Mutating a minibinder against ribonuclease P protein

The target is the bacterial ribonuclease P protein component: MQKFKRLKSKKEIAFIFECGAGVSSFPIKLFFIENSDQKKSSVAFTVGKKNIAKAVDRNKIKRLMREAFRLGFSEKKVFFGRSLVFVFLGKEVVSFDLIKKGFLAIFEKLISNKN

The starting minibinder is: RSERERRRIRRLLREFRRLVRAVERRLRRRPGDAPIPVPPVRLNGREIKGPAPVLTLRGLRVMRAFVEDEVRAGRRSAEWLAAIVVYLRAAAAQ

Structure prediction before any mutation:
């Protein structure tokens, strides 16, 4: 099974933001690039201070995004071999269900675009 | 990594560096360093979805630094680098 490593490289994250492909479905946006080694997959979850001012709330949203990805999407082959940055676009803490719906919509856009 | 792959990477890196200089020159000539729109490009019959639809001076500098580091470390294939070169050729042609 493919395991996603935590994406930590500041240079890679900057490259993904400036040069990566983007797919969005509110409240989630995904930026990503392909990796040369199709077995290497990495992911980061981000919440901007301009979106959510309190650090405790940003950490809560990050946990919810991480859990949604782990439970429903980390086994989906469309994400494999990519470096992924998921961005929360909302202005307040939202339900886990809304976050899951955002991930599902992004997944559906990605598989539709591959065809 | 085969010798054929290494030679291709060296050729692509030389072209990448040449294109970075050409694109930087174009960006600096644009009023207020306005970004270059980059149309969708194709590699091996497939549309490339990776790079942004516009290229800024900041984006070019970020791309240069990242690509140089990745190639130096041997972390990316010739195919990966070729896709970036095709994108930069399209940018340079704008």
């Amino acid at each position: 099974m493919q395991k996603f490593k935590r994406l930590k490289s500041k240079k890679e994250i900057a490259f993904i933001f400036e040069c990566g492909a983007g797919v969005s479905s509110f409240p989630i946006k995904l930026f990503f690039i392909e990796n040369s080694d199709q077995k290497k997959s990495s992911v980061a979850f981000t919440v901007g201070k301009k979106n959510i001012a309190k650090a405790v709330d940003r950490n809560k949203i990050k946990r919810l995004m991480r859990e949604a990805f782990r439970l429903g999407f980390s086994e989906k082959k469309v994400f494999f071999g990519r470096s992924l940055v998921f961005v929360f676009l909302g202005k307040e803490v939202v339900s886990f269900d809304l976050i899951k719906k955002g991930f599902l919509a992004i997944f559906e856009k990605l598989i539709s675009n591959k065809n | 990594r085969s010798e054929r792959e290494r030679r291709r990477i060296r050729r692509l890196l030389r072209e990448f560096r040449r294109l970075v200089r050409a694109v930087e020159r174009r960006l600096r000539r644009r009023p207020g360093d306005a970004p270059i729109p980059v149309p969708p490009v194709r590699l091996n019959g497939r549309e490339i979805k990776g790079p942004a639809p516009v290229l800024t001076l900041r984006g070019l500098r970020v791309m240069r630094a990242f690509v140089e580091d990745e190639v130096r470390a041997g972390r990316r294939s010739a195919e990966w680098l070729a896709a970036i070169v095709v994108y930069l050729r399209a940018a340079a042609a704008q």

Every structure and change in binding described here is a computer prediction, not an experimental observation.

1. Problem: Would A52I hurt how the starting binder sticks to the target? Solution: Yes, it is predicted to hurt badly. The binder's Ala52 sits in a loop, rests against the target's Cys19 and forms a backbone-to-backbone hydrogen bond with it. With isoleucine there, no reliable bound arrangement emerges. A bulky, branched side chain probably keeps the backbones from approaching closely enough. The starting design remains the parent, meaning the best design so far, on which each variant is built.

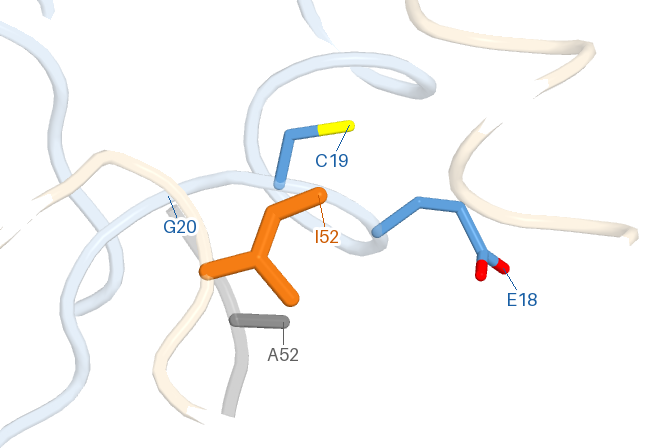
A52I is shown near the target's Glu18, Cys19 and Gly20, with the old side chain in gray, the new one in orange and target residues in blue. Dashes in these pictures mark polar contacts in a single prediction; the text counts only contacts that most of the models share.

2. Problem: Is the F66M variant predicted to be the better binder? Solution: No, it is predicted to be comparable, and the parent stays. Phe66, in the binder's second helix, lies against the target's Lys11, Glu12 and Phe15. Methionine, also large and hydrophobic, covers the same residues, although the binder shifts position. Its Pro51 now reaches the target's Phe15, while its Met63 leaves Cys19. The binder's Glu70 and Arg72 also come near like charges on the target's Glu12 and Lys11, respectively. These gains and costs may roughly cancel.

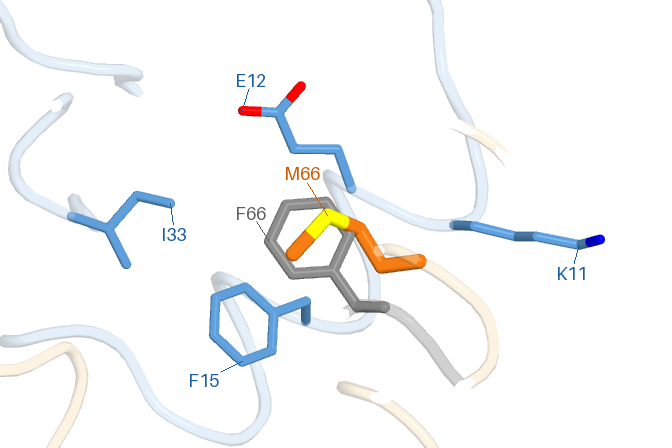
F66M is shown with the target's Lys11, Glu12, Phe15 and Ile33.

3. Problem: If F66Q were made, would binding suffer? Solution: Yes, predicted binding suffers severely, so the parent is unchanged. The contacts that Phe66 makes with the target's Lys11, Glu12 and Phe15 give way to a complex that cannot be modelled with confidence. Glutamine is about as long as methionine but ends in a polar amide, which suggests that this patch needs a greasy surface as well as reach.

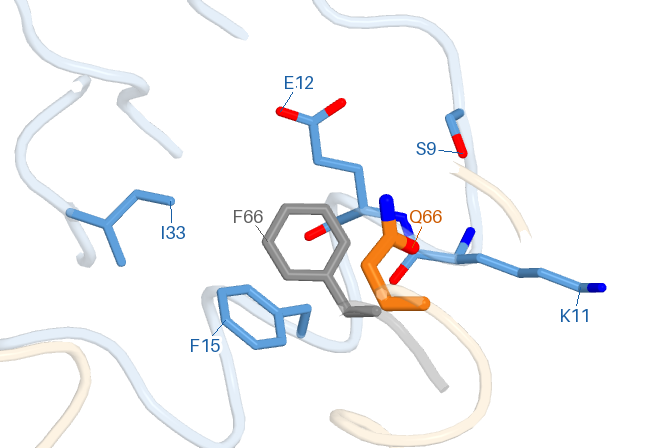
F66Q is shown with the target's Ser9, Lys11, Glu12, Phe15 and Ile33.

4. Problem: How does the R75F variant stack up against the parent on binding? Solution: It is predicted to fall far behind, and is dropped. The binder's Arg75 lies in a loop and has no consistent contact with the target, yet the phenylalanine variant finds no dependable binding position. The contacts do not explain this. Exchanging a charge for an aromatic ring might disturb the loop, where neighbouring Arg76 forms a salt bridge with the target's Glu12.

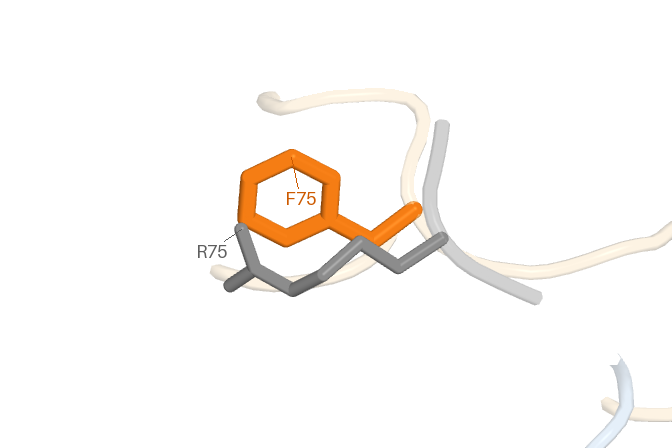
R75F is shown on the binder, with no target residue close enough to draw.

5. Problem: Suppose you are thinking of ordering the F66I variant. Does it bind better or worse than the parent? Solution: Much worse, by prediction, so Phe66 stays. Where phenylalanine nestles against the target's Lys11, Glu12 and Phe15, isoleucine yields no trustworthy complex. Hydrophobicity alone is evidently not enough. Isoleucine branches right beside the backbone, unlike phenylalanine and methionine, and that shape may fit poorly between the binder's helix and the target's.

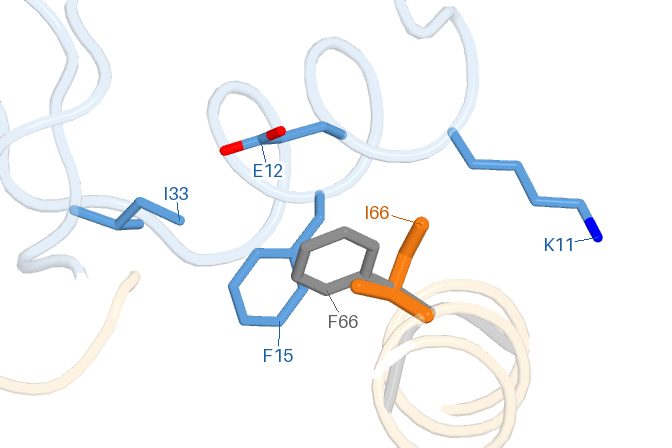
F66I is laid onto the earlier design's pose, beside the target's Lys11, Glu12, Phe15 and Ile33.

6. Problem: Can the G59Y variant out-bind the parent? Solution: No, it is predicted to fall far short, and the parent stands. Gly59, in the binder's second helix, only grazes the target's Glu18 and Cys19. With tyrosine, the binder has no convincing placement on the target. Such light contact can look like a gap to fill, but there is probably too little room here for a large ring.

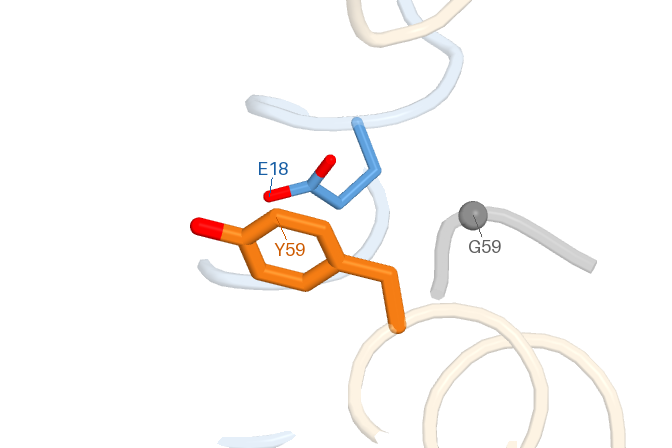
G59Y is shown beside the target's Glu18.

7. Problem: Would M63D weaken the binder's grip on the target? Solution: Yes, it is predicted to weaken it greatly, and is not kept. Met63, also in the binder's second helix, presses against the target's Phe15 and Cys19. Aspartate leaves the bound arrangement uncertain. It likely removes useful hydrophobic contact while putting a charge against nonpolar side chains, which cannot make up for the water that charge must shed.

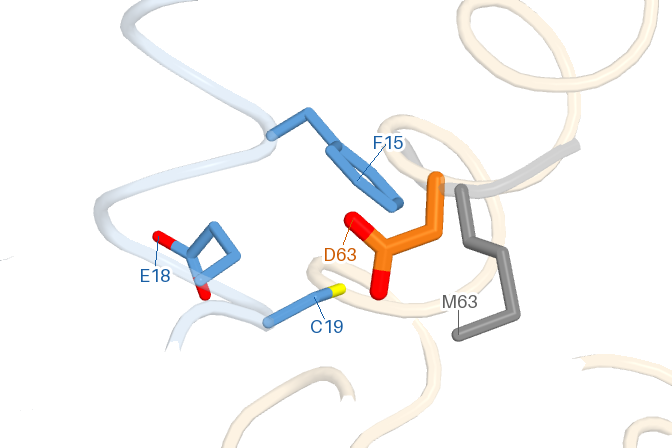
M63D is laid onto the earlier design's pose, beside the target's Phe15, Glu18 and Cys19.

8. Problem: Is the A52S variant predicted to bind better than the parent? Solution: Yes, far better, and it becomes the new parent. Like alanine, serine in this binder loop lies against the target's Cys19 and keeps the backbone hydrogen bond to it. Elsewhere, the binder's Arg46 gains a salt bridge with the target's Glu34. Serine is presumably small enough to fit where isoleucine does not, and may favor a loop shape that brings Arg46 into range. Its own contacts do not account for so large a gain.

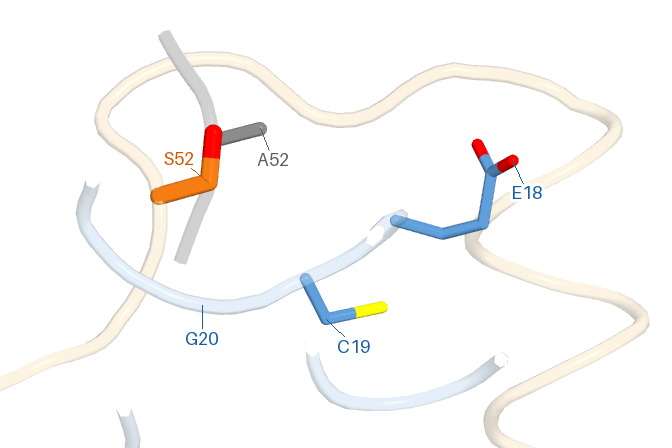
A52S is shown with the target's Glu18, Cys19 and Gly20.

9. Problem: If P51F were added, would binding suffer? Solution: No, binding is predicted to improve, and the new parent carries P51F+A52S. Pro51, in the same binder loop, only brushes the target's Cys19, Gly20 and Ala21. Phenylalanine instead settles against Ile33 on a target strand, a hydrophobic pairing that plausibly helps anchor the loop. The binder's Lys49 also comes to rest on the target's Glu34, and its Ser77 gains a hydrogen bond to Asp37, so the benefit may extend beyond the ring itself.

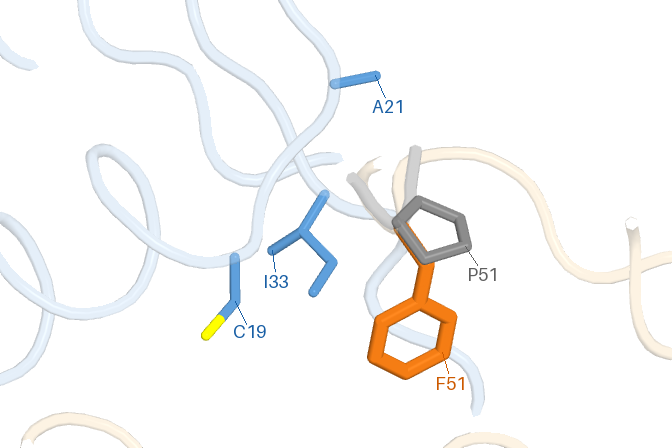
P51F is shown with the target's Cys19, Ala21 and Ile33.

10. Problem: Where does the V54E variant stand relative to the parent on binding? Solution: It is predicted to be roughly level, so the parent is retained. Neither valine nor glutamate at this binder loop position keeps up any contact with the target. The added negative charge apparently has nothing there to attract or repel.

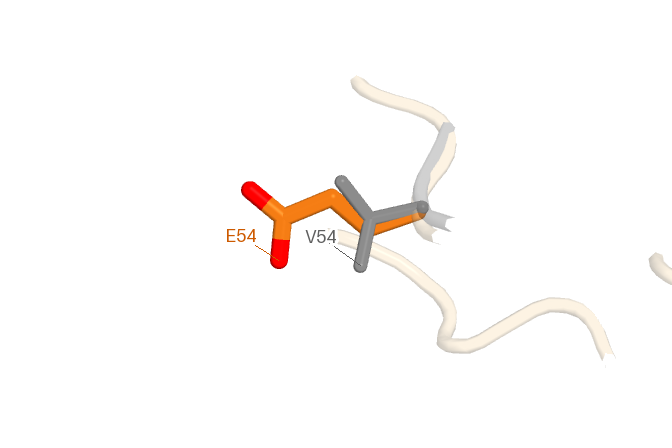
V54E is shown on the binder, with no target residue near enough to appear.

11. Problem: You are weighing an order for the E79K variant. Does it bind better or worse than the parent? Solution: Neither; predicted binding is about the same, and Glu79 stays. In the binder's third helix, this glutamate just skims the target's Ser36. Lysine sits more fully against that serine, but the binder's Lys49 no longer rests on the target's Glu34. With an uncharged neighbour on the target, the sign of the charge seems to matter little.

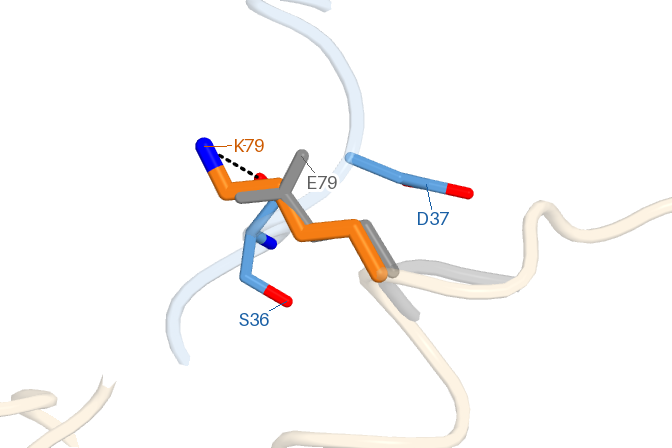
E79K is shown with the target's Ser36 and Asp37.

12. Problem: Can the R4A variant bind more tightly than the parent? Solution: No, the prediction is a tie, and the mutation is left out. Position 4, in the binder's first helix, has no lasting contact with the target as either arginine or alanine. The binder's Lys49 again stops leaning on the target's Glu34, which suggests that this particular contact is easily lost and contributes little.

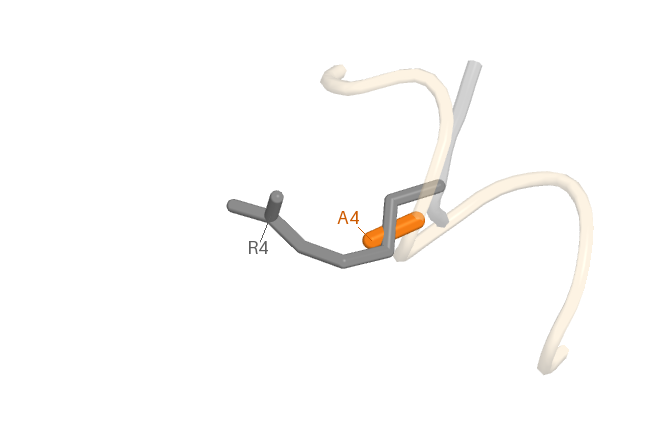
R4A is shown on the binder, with no target residue within drawing range.

13. Problem: Would D69S hurt the binder's hold on the target? Solution: No, it is predicted to have no real effect, and the parent carries on. Asp69, in the binder's second helix, lies against the target's Lys11 and forms a salt bridge with it. Serine hardly reaches the lysine, and the hydrogen bond from the binder's Ser77 to the target's Asp37 also disappears. Salt bridges at an interface's edge often add little because water competes for both charges, which may be the case here.

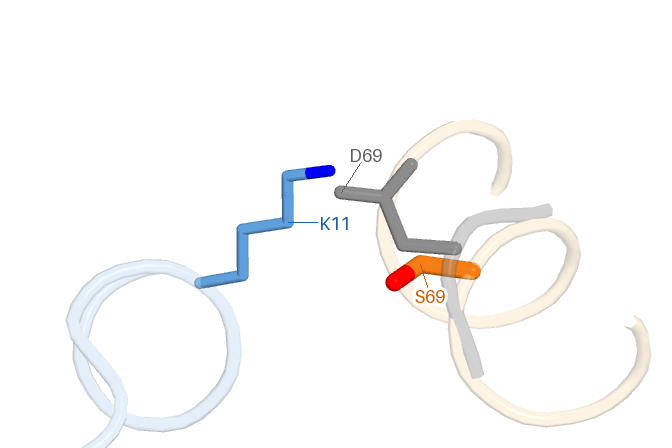
D69S is shown beside the target's Lys11.

14. Problem: Is the F66L variant predicted to be the stronger binder? Solution: No, it is predicted to be comparable, so phenylalanine remains. Leucine preserves the contacts with the target's Lys11, Glu12 and Phe15. The binder's Glu79 and Ile84 gain contact with the target's Ser36 and Phe15, respectively, while its Lys49 and Val62 lose their packing against Glu34 and Glu18. Leucine and isoleucine have the same atoms, so their different outcomes point to shape: this site seems to accept sizeable hydrophobic side chains that do not branch beside the backbone.

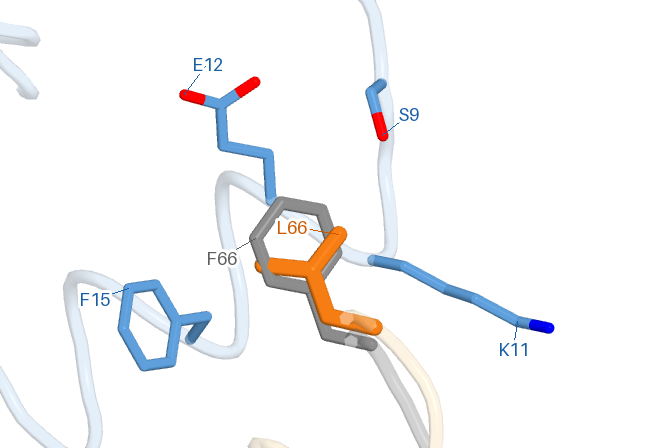
F66L is shown with the target's Ser9, Lys11, Glu12 and Phe15.

15. Problem: If K49R were made, would binding to the target suffer? Solution: No, it is expected to hold steady, and the parent is kept. Lys49, in a binder loop, rests on the target's Glu34, has backbone hydrogen bonding with it, and also bonds to the backbone of the target's Lys114. Arginine keeps the Lys114 bond and part of the hydrogen bonding to Glu34, but leans on Lys114 instead. The binder's Ser77 loses its hydrogen bond to the target's Asp37. One long, basic side chain appears to serve as well as the other.

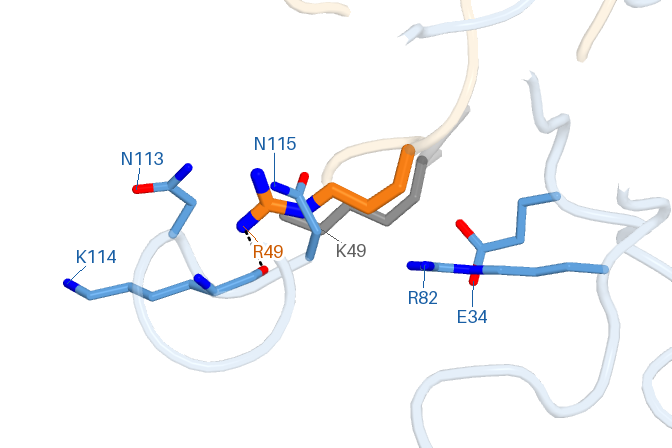
K49R is shown with the target's Glu34, Arg82, Asn113, Lys114 and Asn115.

16. Problem: How does the M63W variant compare with the parent on binding? Solution: It is predicted to trail far behind, and is discarded. Tryptophan touches the target's Phe15 and Cys19 just as methionine does, but the surroundings change. The binder's Val62 trades the target's Ala14 for Cys19, its Phe51 leaves Ile33, and its Lys49 loses a backbone hydrogen bond to Glu34. The large, rigid ring probably wedges neighbouring contacts apart. Taken with aspartate, this suggests that position 63 needs both hydrophobicity and moderate size.

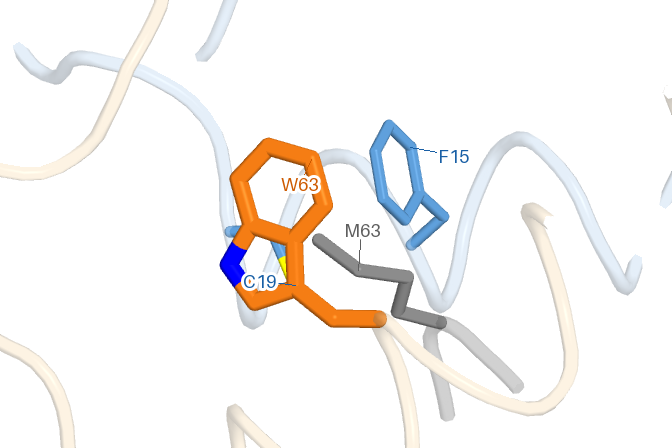
M63W is shown with the target's Phe15 and Cys19.

17. Problem: Say you are considering an order for the K49H variant. Does it bind better or worse than the parent? Solution: Neither; it is predicted to be about the same, so Lys49 stays. Histidine retains a backbone hydrogen bond to the target's Glu34 but gives up lysine's other contacts with Glu34 and Lys114. Lysine, arginine and histidine all share that bond, so it may matter more than the identity of the side chain.

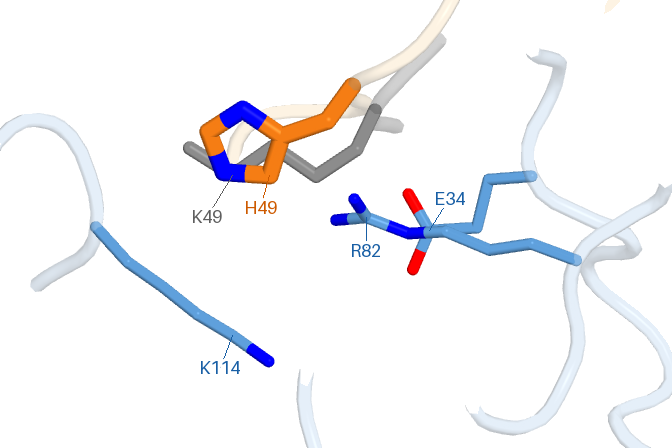
K49H is shown with the target's Glu34, Arg82 and Lys114.

The best design overall carries P51F+A52S. It is predicted to bind far better than the starting design, through a confidently modelled interface.

Its sequence is: RSERERRRIRRLLREFRRLVRAVERRLRRRPGDAPIPVPPVRLNGREIKGFSPVLTLRGLRVMRAFVEDEVRAGRRSAEWLAAIVVYLRAAAAQ

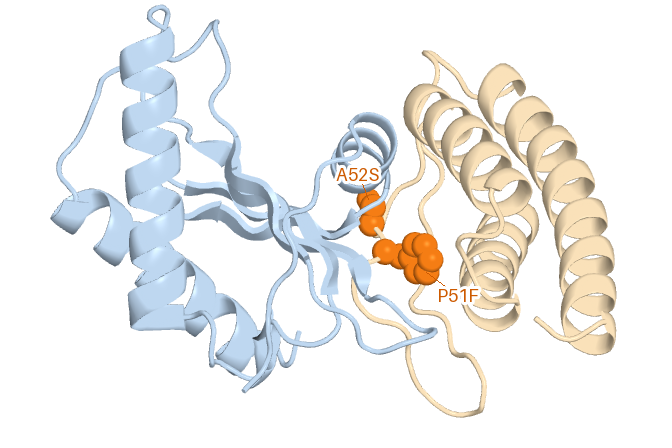
The whole final complex is shown with the target in pale blue, the binder in pale orange and the side chains that differ from the start as orange spheres.

The predictions favor a binder that holds this target with a helix and a loop together. On the binder's second helix, Val62, Met63 and Phe66 cover the surface around the target's Phe15. Position 63 does best with methionine. Position 66 accepts phenylalanine, methionine or leucine, while position 59 is best left small. Around this core, the binder's Arg58, Asp69 and Arg76 pair with the target's Glu18, Lys11 and Glu12, although the Asp69 pairing appears dispensable. The binder's Ser77 and Trp80 meet the target's Asp37.

In the binder's loop, the backbones of positions 49, 50 and 52 form hydrogen bonds with the target's Glu34, Ala21 and Cys19, and Arg46 adds a salt bridge to Glu34. The predictions favor a small residue at 52, preferably serine, and phenylalanine at 51 to reach the target's Ile33. Position 49 tolerates lysine, arginine or histidine. They argue against bulk at 52 or 59, aspartate or tryptophan at 63, glutamine or isoleucine at 66, and phenylalanine at 75, even though the arginine there makes no consistent contact with the target.